Interviewer: Which surface of the target does the binder cover?

Designer: The target is a cysteine proteinase inhibitor from a flowering plant. The binder, a three-helix miniprotein of 66 residues, covers one side of its main helix and the neighbouring loops and strands.

Interviewer: The target sequence is: MARVGGVDDSVGFQNSVEIDELAIFAVNEHNTKENTLLEFSRVVSAKEQVVAGKIHHLTVEVMEAGKMMVYEASVWVKTWENFKELQTFKKVE

The starting binder is: DEDEYSERVYARFSPESLERMIRIYRRQLAALERDGDRSARRRAQYALRLRILRRLEAALRRKRSQ

Folding the sequences together gives this model.
């Protein structure tokens, strides 16, 4: 109900440049750290957790070796420091 | 195939979103160039991002030619 007309994770964030940018950051950081070659496709869902800054919990669809795969990522952002950091990145079964 | 998959995915994005994604990938490529790491690992990372950038640019051209 409110998810369609309000701030739900698929409407409020799926076309947001900020959320897409964070997802691309997460995938690219993971690729660099783990020497993988994932291609960001889209954000499936996004949630926020208020901490010192925000932790973004993103479910992302990626292309991995020609196959569509789904991963969960968490990215910590402190905008006042222009800081972001990939916390976790793991495949969803 | 990968090109067909990417075509379907990027067709969902507005021209404005595609333009923003292109800028993101251009910034990432520039950062990798400045880093100066010439390892095979870094070259593969650069090549992937460049392929994605080319696909995004192609998708934008398709939308402009509608």
């Amino acid at each position: 109900m409110a998810r369609v007309g309000g701030v739900d994770d698929s409407v409020g964030f799926q076309n947001s440049v900020e959320i897409d940018e964070l997802a691309i950051f997460a995938v690219n950081e993971h690729n660099t750290k783990e020497n993988t070659l994932l291609e960001f496709s889209r954000v499936v869902s996004a949630k926020e957790q208020v901490v010192a800054g925000k932790i973004h919990h993103l479910t992302v669809e990626v292309m991995e070796a020609g196959k569509m795969m789904v991963y969960e990522a968490s990215v910590w952002v402190k905008t006042w420091e222009n800081f972001k950091e990939l916390q976790t990145f793991k495949k969803v079964e | 195939d990968e090109d067909e998959y990417s075509e379907r995915v990027y067709a969902r994005f507005s021209p404005e979103s595609l333009e923003r994604m292109i800028r993101i990938y251009r910034r990432q490529l520039a950062a990798l160039e400045r880093d100066g790491d010439r390892s095979a690992r870094r070259r593969a990372q650069y090549a992937l991002r460049l392929r994605i950038l080319r696909r995004l640019e192609a998708a934008l051209r398709r939308k402009r030619s509608q």

How are substitutions judged?

Designer: Every structure and effect on binding here is computed rather than measured. Each trial is compared with the reference, the best design so far.

Interviewer: What happens with Arg8→Glu and Gln28→Asn in the binder?

Designer: Predicted binding is essentially unchanged, so the reference stays. Position 8, in the first helix, has no stable target contact either way. Gln28, in the second helix, hydrogen-bonds to target Asn28. With the shorter asparagine the binder sits differently, and this side chain instead meets target Val17 and hydrogen-bonds to Glu21.

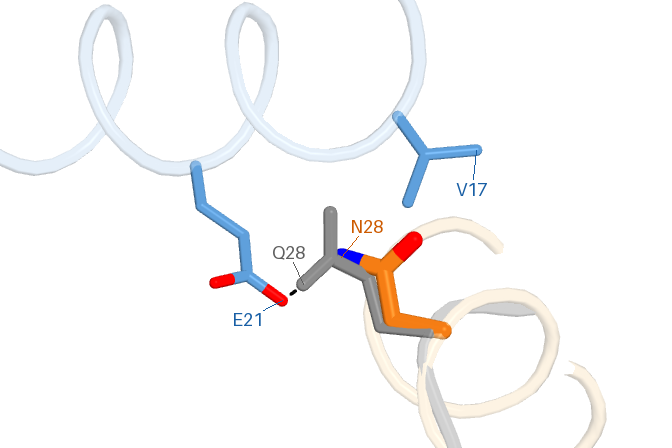
Gln28→Asn near target Val17 and Glu21, with the old binder overlaid on the new pose, the old side chain gray, the new orange and target residues blue. Dashes in these pictures mark polar contacts in a single prediction; the description keeps to bonds found in a majority of the models.

Interviewer: And Arg27→Trp with Ile52→Gln?

Designer: The pair ranks far lower. In the reference, Arg27 only grazes target Glu21, while Ile52, in the third helix, rests against target Glu39. The variant cannot be placed reliably. Either the added bulk at 27 or the polarity at 52 could be responsible.

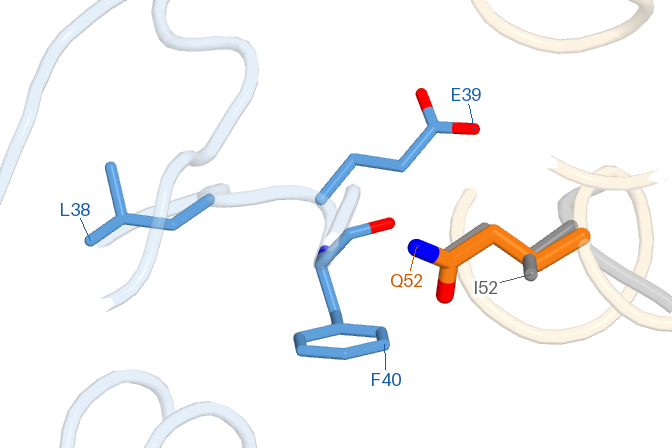
Ile52→Gln beside target Leu38, Glu39 and Phe40.

Interviewer: What about Ile52→His alone?

Designer: Predicted binding is greatly reduced, and the binder's placement is again uncertain. Isoleucine can lie against the carbon portion of target Glu39, where a broader, more polar ring probably fits poorly.

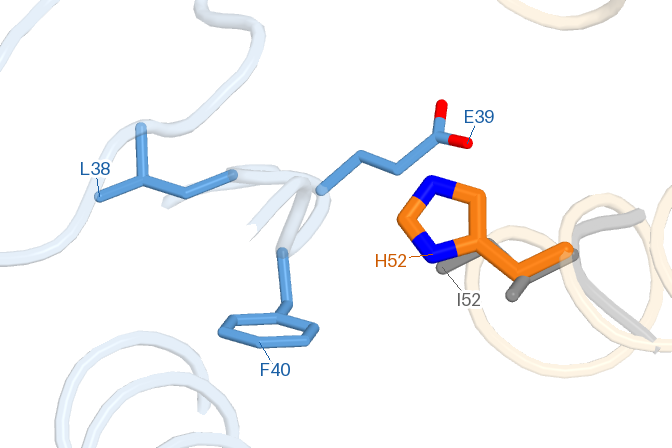
Ile52→His overlaid on the reference pose, with target Leu38, Glu39 and Phe40.

Interviewer: How do Tyr25→Glu and Ala44→Tyr fare?

Designer: The modelled interface deteriorates sharply, leaving no dependable pose. Binder Tyr25 normally covers target Ile24, and Ala44 just reaches target Leu37. A charge beside isoleucine or a large ring in alanine's space could each be disruptive.

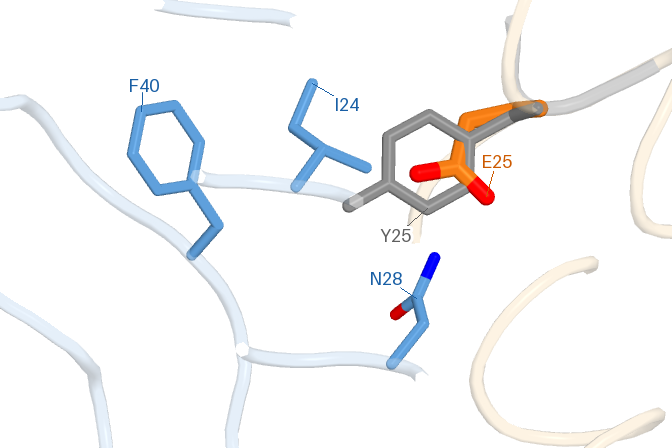
Tyr25→Glu overlaid on the reference pose, with target Ile24, Asn28 and Phe40.

Interviewer: What does Gln28→Ile do?

Designer: It ranks lower, with no trustworthy arrangement of the complex. Isoleucine cannot make glutamine's hydrogen bond to target Asn28, which may matter in this version of the binder.

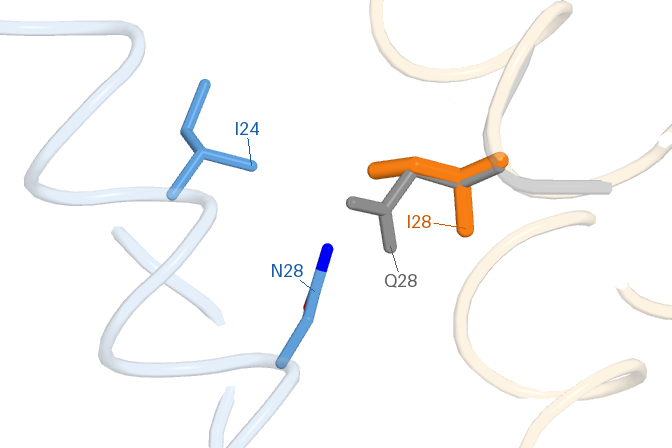
Gln28→Ile overlaid on the reference pose, with target Ile24 and Asn28.

Interviewer: And Ser17→Gln?

Designer: The predicted effect is strongly negative, and the pose becomes uncertain. Ser17, in the binder's second helix, has no persistent contact with the target, so the contacts do not explain this result.

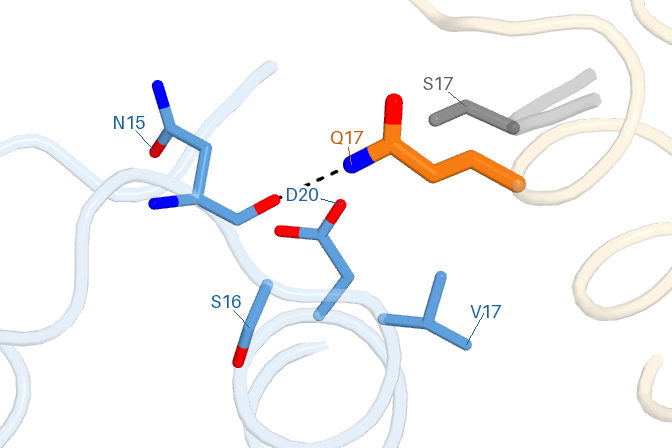
Ser17→Gln near target Asn15, Ser16, Val17 and Asp20.

Interviewer: What comes of Leu48→His?

Designer: Predicted binding is improved, and this becomes the reference. Leu48, in the third helix, leans on target Leu37. Histidine keeps that packing and adds hydrogen bonds to the backbone of target Leu37 and Leu38. Its ring nitrogens probably help by engaging polar groups in this loop that leucine cannot. Binder Gln45 also gains contact with target Thr32.

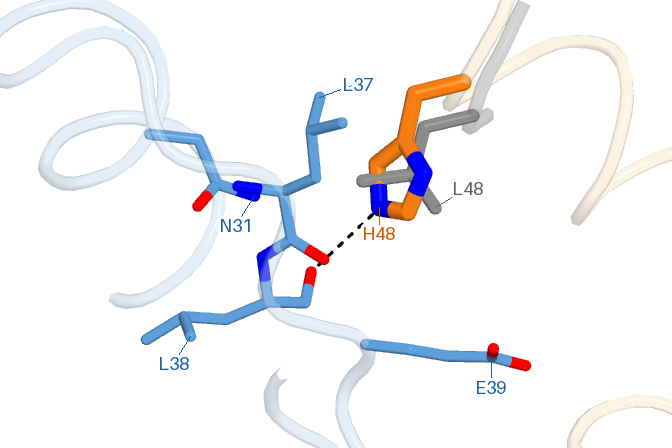
Leu48→His among target Asn31, Leu37, Leu38 and Glu39.

Interviewer: With His48 in place, what does Gln28→Ile do?

Designer: It ranks far below the reference. The hydrogen bond to target Asn28 disappears, and the binder adopts another pose, with isoleucine against target Val17 and Glu21. Glutamine may help position this version on the target helix.

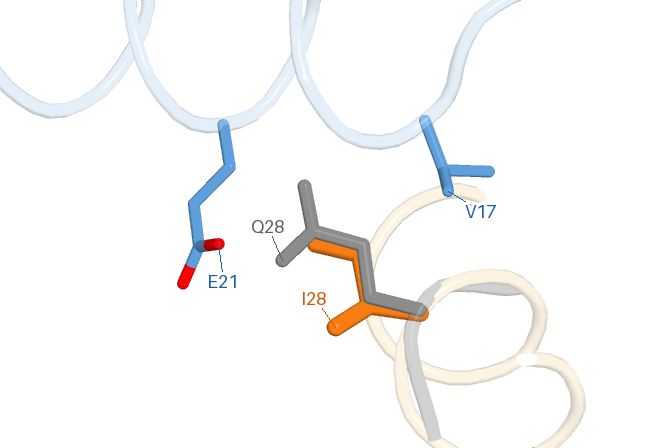
Gln28→Ile near target Val17 and Glu21, with the old binder overlaid on the new pose.

Interviewer: What about Tyr10→Lys with Arg20→Val?

Designer: Predicted binding is much reduced, and no reliable pose emerges. Binder Tyr10 hydrogen-bonds to target Glu39, and Arg20 lies along target Val17. Lysine could pair with glutamate but lacks tyrosine's rigid ring, while valine has much less reach than arginine. Their effects cannot be separated here.

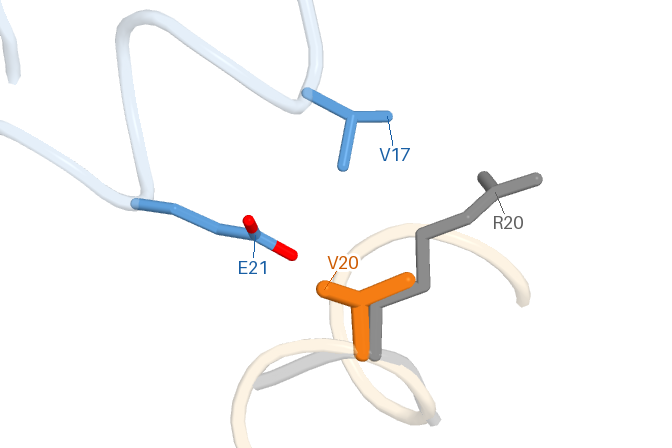
Arg20→Val overlaid on the reference pose, with target Val17 and Glu21.

Interviewer: And Glu2→Asp with Phe13→Met?

Designer: The modelled interface deteriorates greatly, and the placement is unresolved. In the reference, Glu2 hydrogen-bonds to the backbone of target Gly66, and Phe13, in a binder loop, brushes target Ser41. Aspartate may be too short, or phenylalanine may support the binder's own shape.

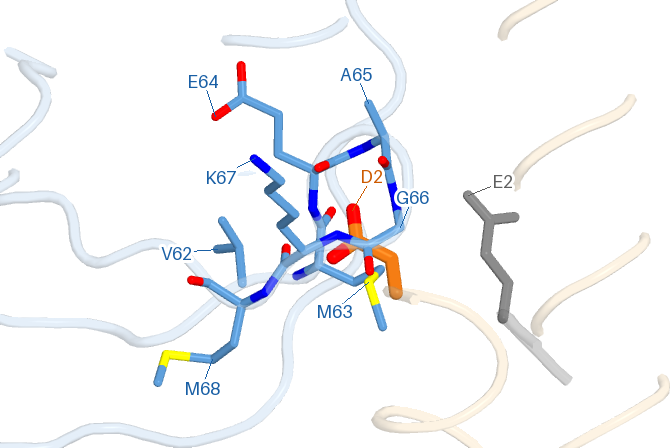
Glu2→Asp overlaid on the reference pose, with target Val62 through Met68.

Interviewer: How does Tyr5→Met with Ser17→Gln compare?

Designer: It ranks higher, and both substitutions join His48 in the reference. Tyr5, in the first helix, contacts target Met63 and Met68. Methionine keeps these and extends to Gly66 and Lys67, while binder Val9 gains contact with target Met63. Gln17 only skims target Phe13. A flexible nonpolar chain plausibly suits this patch, and Ser17→Gln alone ranks far lower in the starting binder, but no trial isolates Met5.

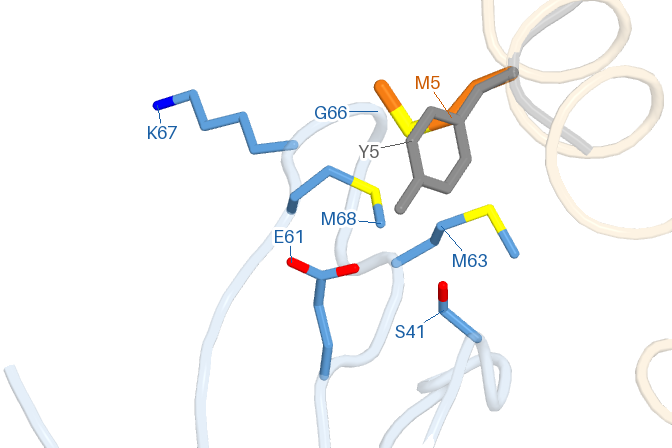
Tyr5→Met with target Met63, Gly66, Lys67 and Met68.

Interviewer: What follows from Glu2→Phe and Arg55→Lys?

Designer: The predicted effect is about neutral, and neither is kept. Position 2 trades contact with target Ala65 for Gly66, and binder Ser6 picks up target Met63. Lysine preserves Arg55's salt bridge to target Glu39, suggesting that either positive side chain can serve there.

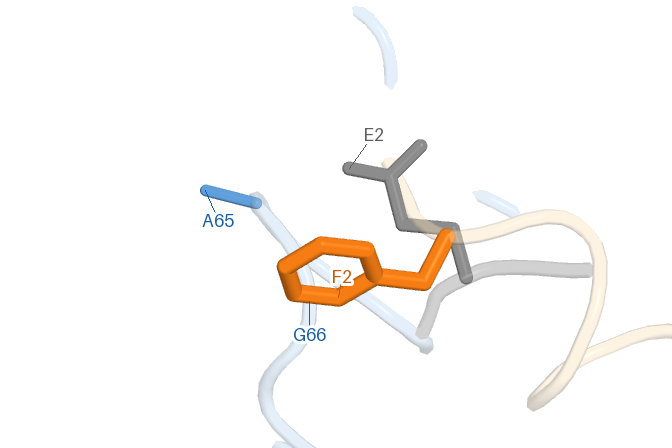
Glu2→Phe beside target Ala65 and Gly66.

Interviewer: And Met5→Ile with Tyr25→Gln?

Designer: That ranks far lower, with the binder in a different pose. Position 5 leaves the target's Met63 patch and scarcely reaches Asn82 and Lys84. Position 25 gives up target Ile24 for a hydrogen bond to the Ser41 backbone. Branching at 5 or loss of the ring at 25 might unseat the binder.

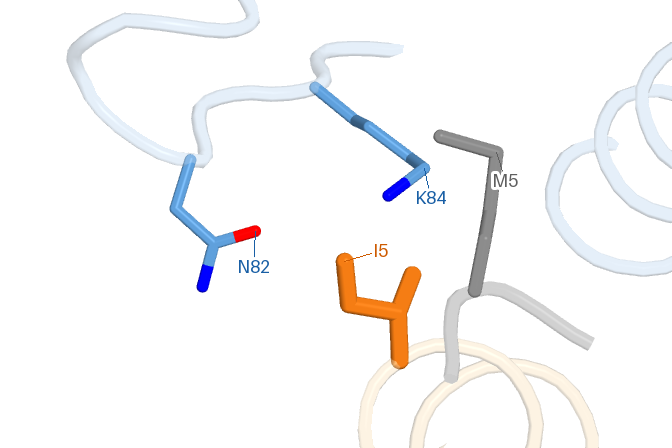
Met5→Ile near target Asn82 and Lys84, with the old binder overlaid on the new pose.

Interviewer: What does Tyr10→Phe do?

Designer: Predicted binding is reduced. Removing the hydroxyl eliminates the hydrogen bond to target Glu39, leaving only a faint contact. Binder Met5 also loses target Gly66 and Lys67, and Val9 loses Met63, although Glu2 gains a hydrogen bond to the Gly66 backbone. The hydroxyl appears to help seat the first helix.

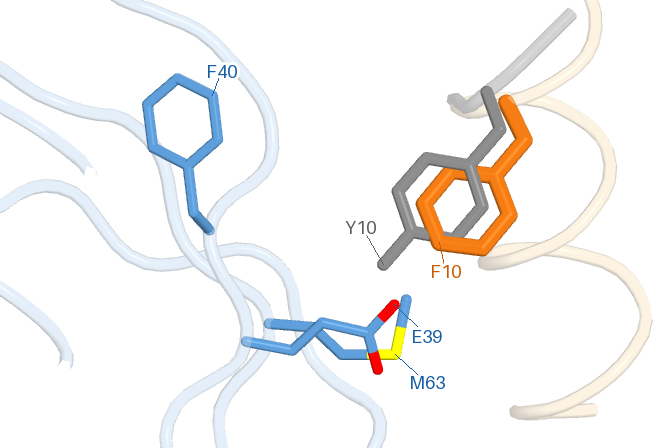
Tyr10→Phe with target Glu39, Phe40 and Met63.

Interviewer: What about Met21→Arg?

Designer: The modelled interface improves, and Arg21 is carried forward. Met21, in the second helix, sits against target Ile24 and Phe40. Arginine retains the Phe40 contact and hydrogen-bonds to the backbone of target Ser41. Its long carbon chain and polar tip seem to suit this strand edge, even though binder Arg49 loses its hydrogen bonds to target Thr32 and the Asn28 backbone.

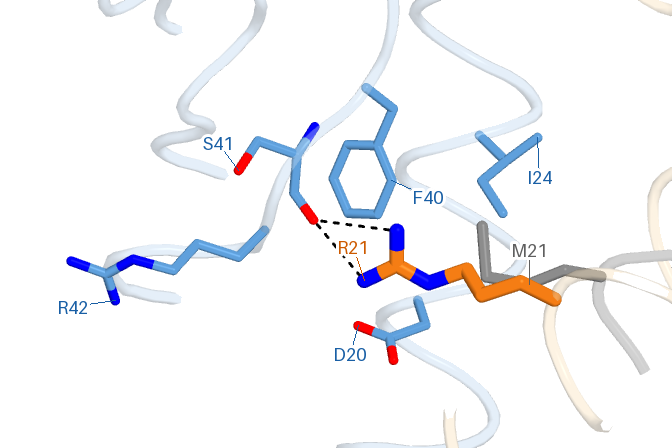
Met21→Arg among target Asp20, Ile24, Phe40, Ser41 and Arg42.

Interviewer: And Gln28→Ile together with Ile52→Val?

Designer: The predicted effect is positive, and both are kept. Ile28 gives up the hydrogen bond to target Asn28 and only lightly touches it and target Ile24. Val52 still rests against target Glu39, and binder Arg49 regains its bonds to target Thr32 and the Asn28 backbone. Since Gln28→Ile alone ranks lower in earlier references, its effect may depend on Val52 or on the other substitutions now present. Neither edit can take sole credit.

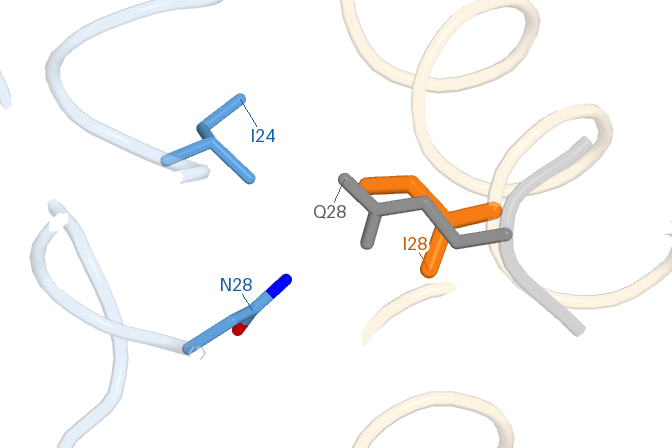
Gln28→Ile beside target Ile24 and Asn28.

Interviewer: Which design is best overall?

Designer: The one carrying Tyr5→Met, Ser17→Gln, Met21→Arg, Gln28→Ile, Leu48→His and Ile52→Val. It ranks far above the start, and its interface is confidently predicted.

Its sequence is: DEDEMSERVYARFSPEQLERRIRIYRRILAALERDGDRSARRRAQYAHRLRVLRRLEAALRRKRSQ

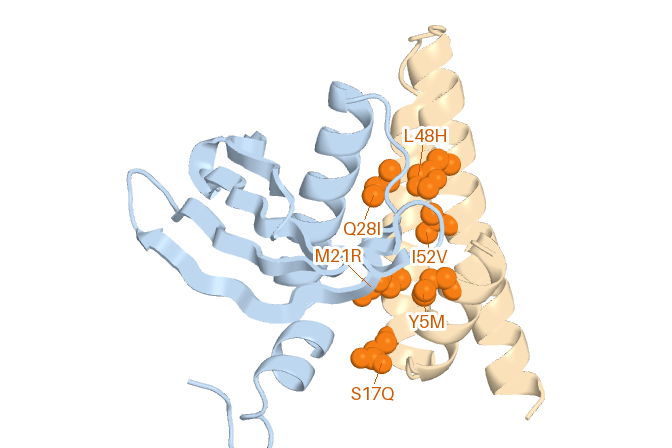
The whole final complex, with the target pale blue, the binder pale orange and side chains that differ from the start as orange spheres.

Interviewer: What does this target want from a binder?

Designer: The predictions favor polar partners around target Glu39: hydrogen bonds from binder Ser6 and Tyr10, and a positive charge at 55. They also favor side chains that both pack and bond to the target's backbone, namely His48 at Leu37 and Leu38, and Arg21 at Phe40 and Ser41. Those are the clearest gains, because each comes from a single substitution.

Along the target helix, the best model pairs binder Arg20 and Arg21 with Asp20, and Arg27 with Glu21. Binder Ile24 and Tyr25 cover target Ile24, while Arg41, Gln45 and Arg49 hydrogen-bond around the helix's end. Flexible, nonpolar Met5 and its neighbour Val9 appear to suit target Met63, and position 52 favors isoleucine or valine.

The predictions argue against histidine at 52 and against removing Tyr10's hydroxyl. Less certainly, because those edits come in pairs, they disfavor glutamine at 52, isoleucine at 5, and glutamate or glutamine at 25. Choices at 17 and 28 are best judged together with the rest of the binder.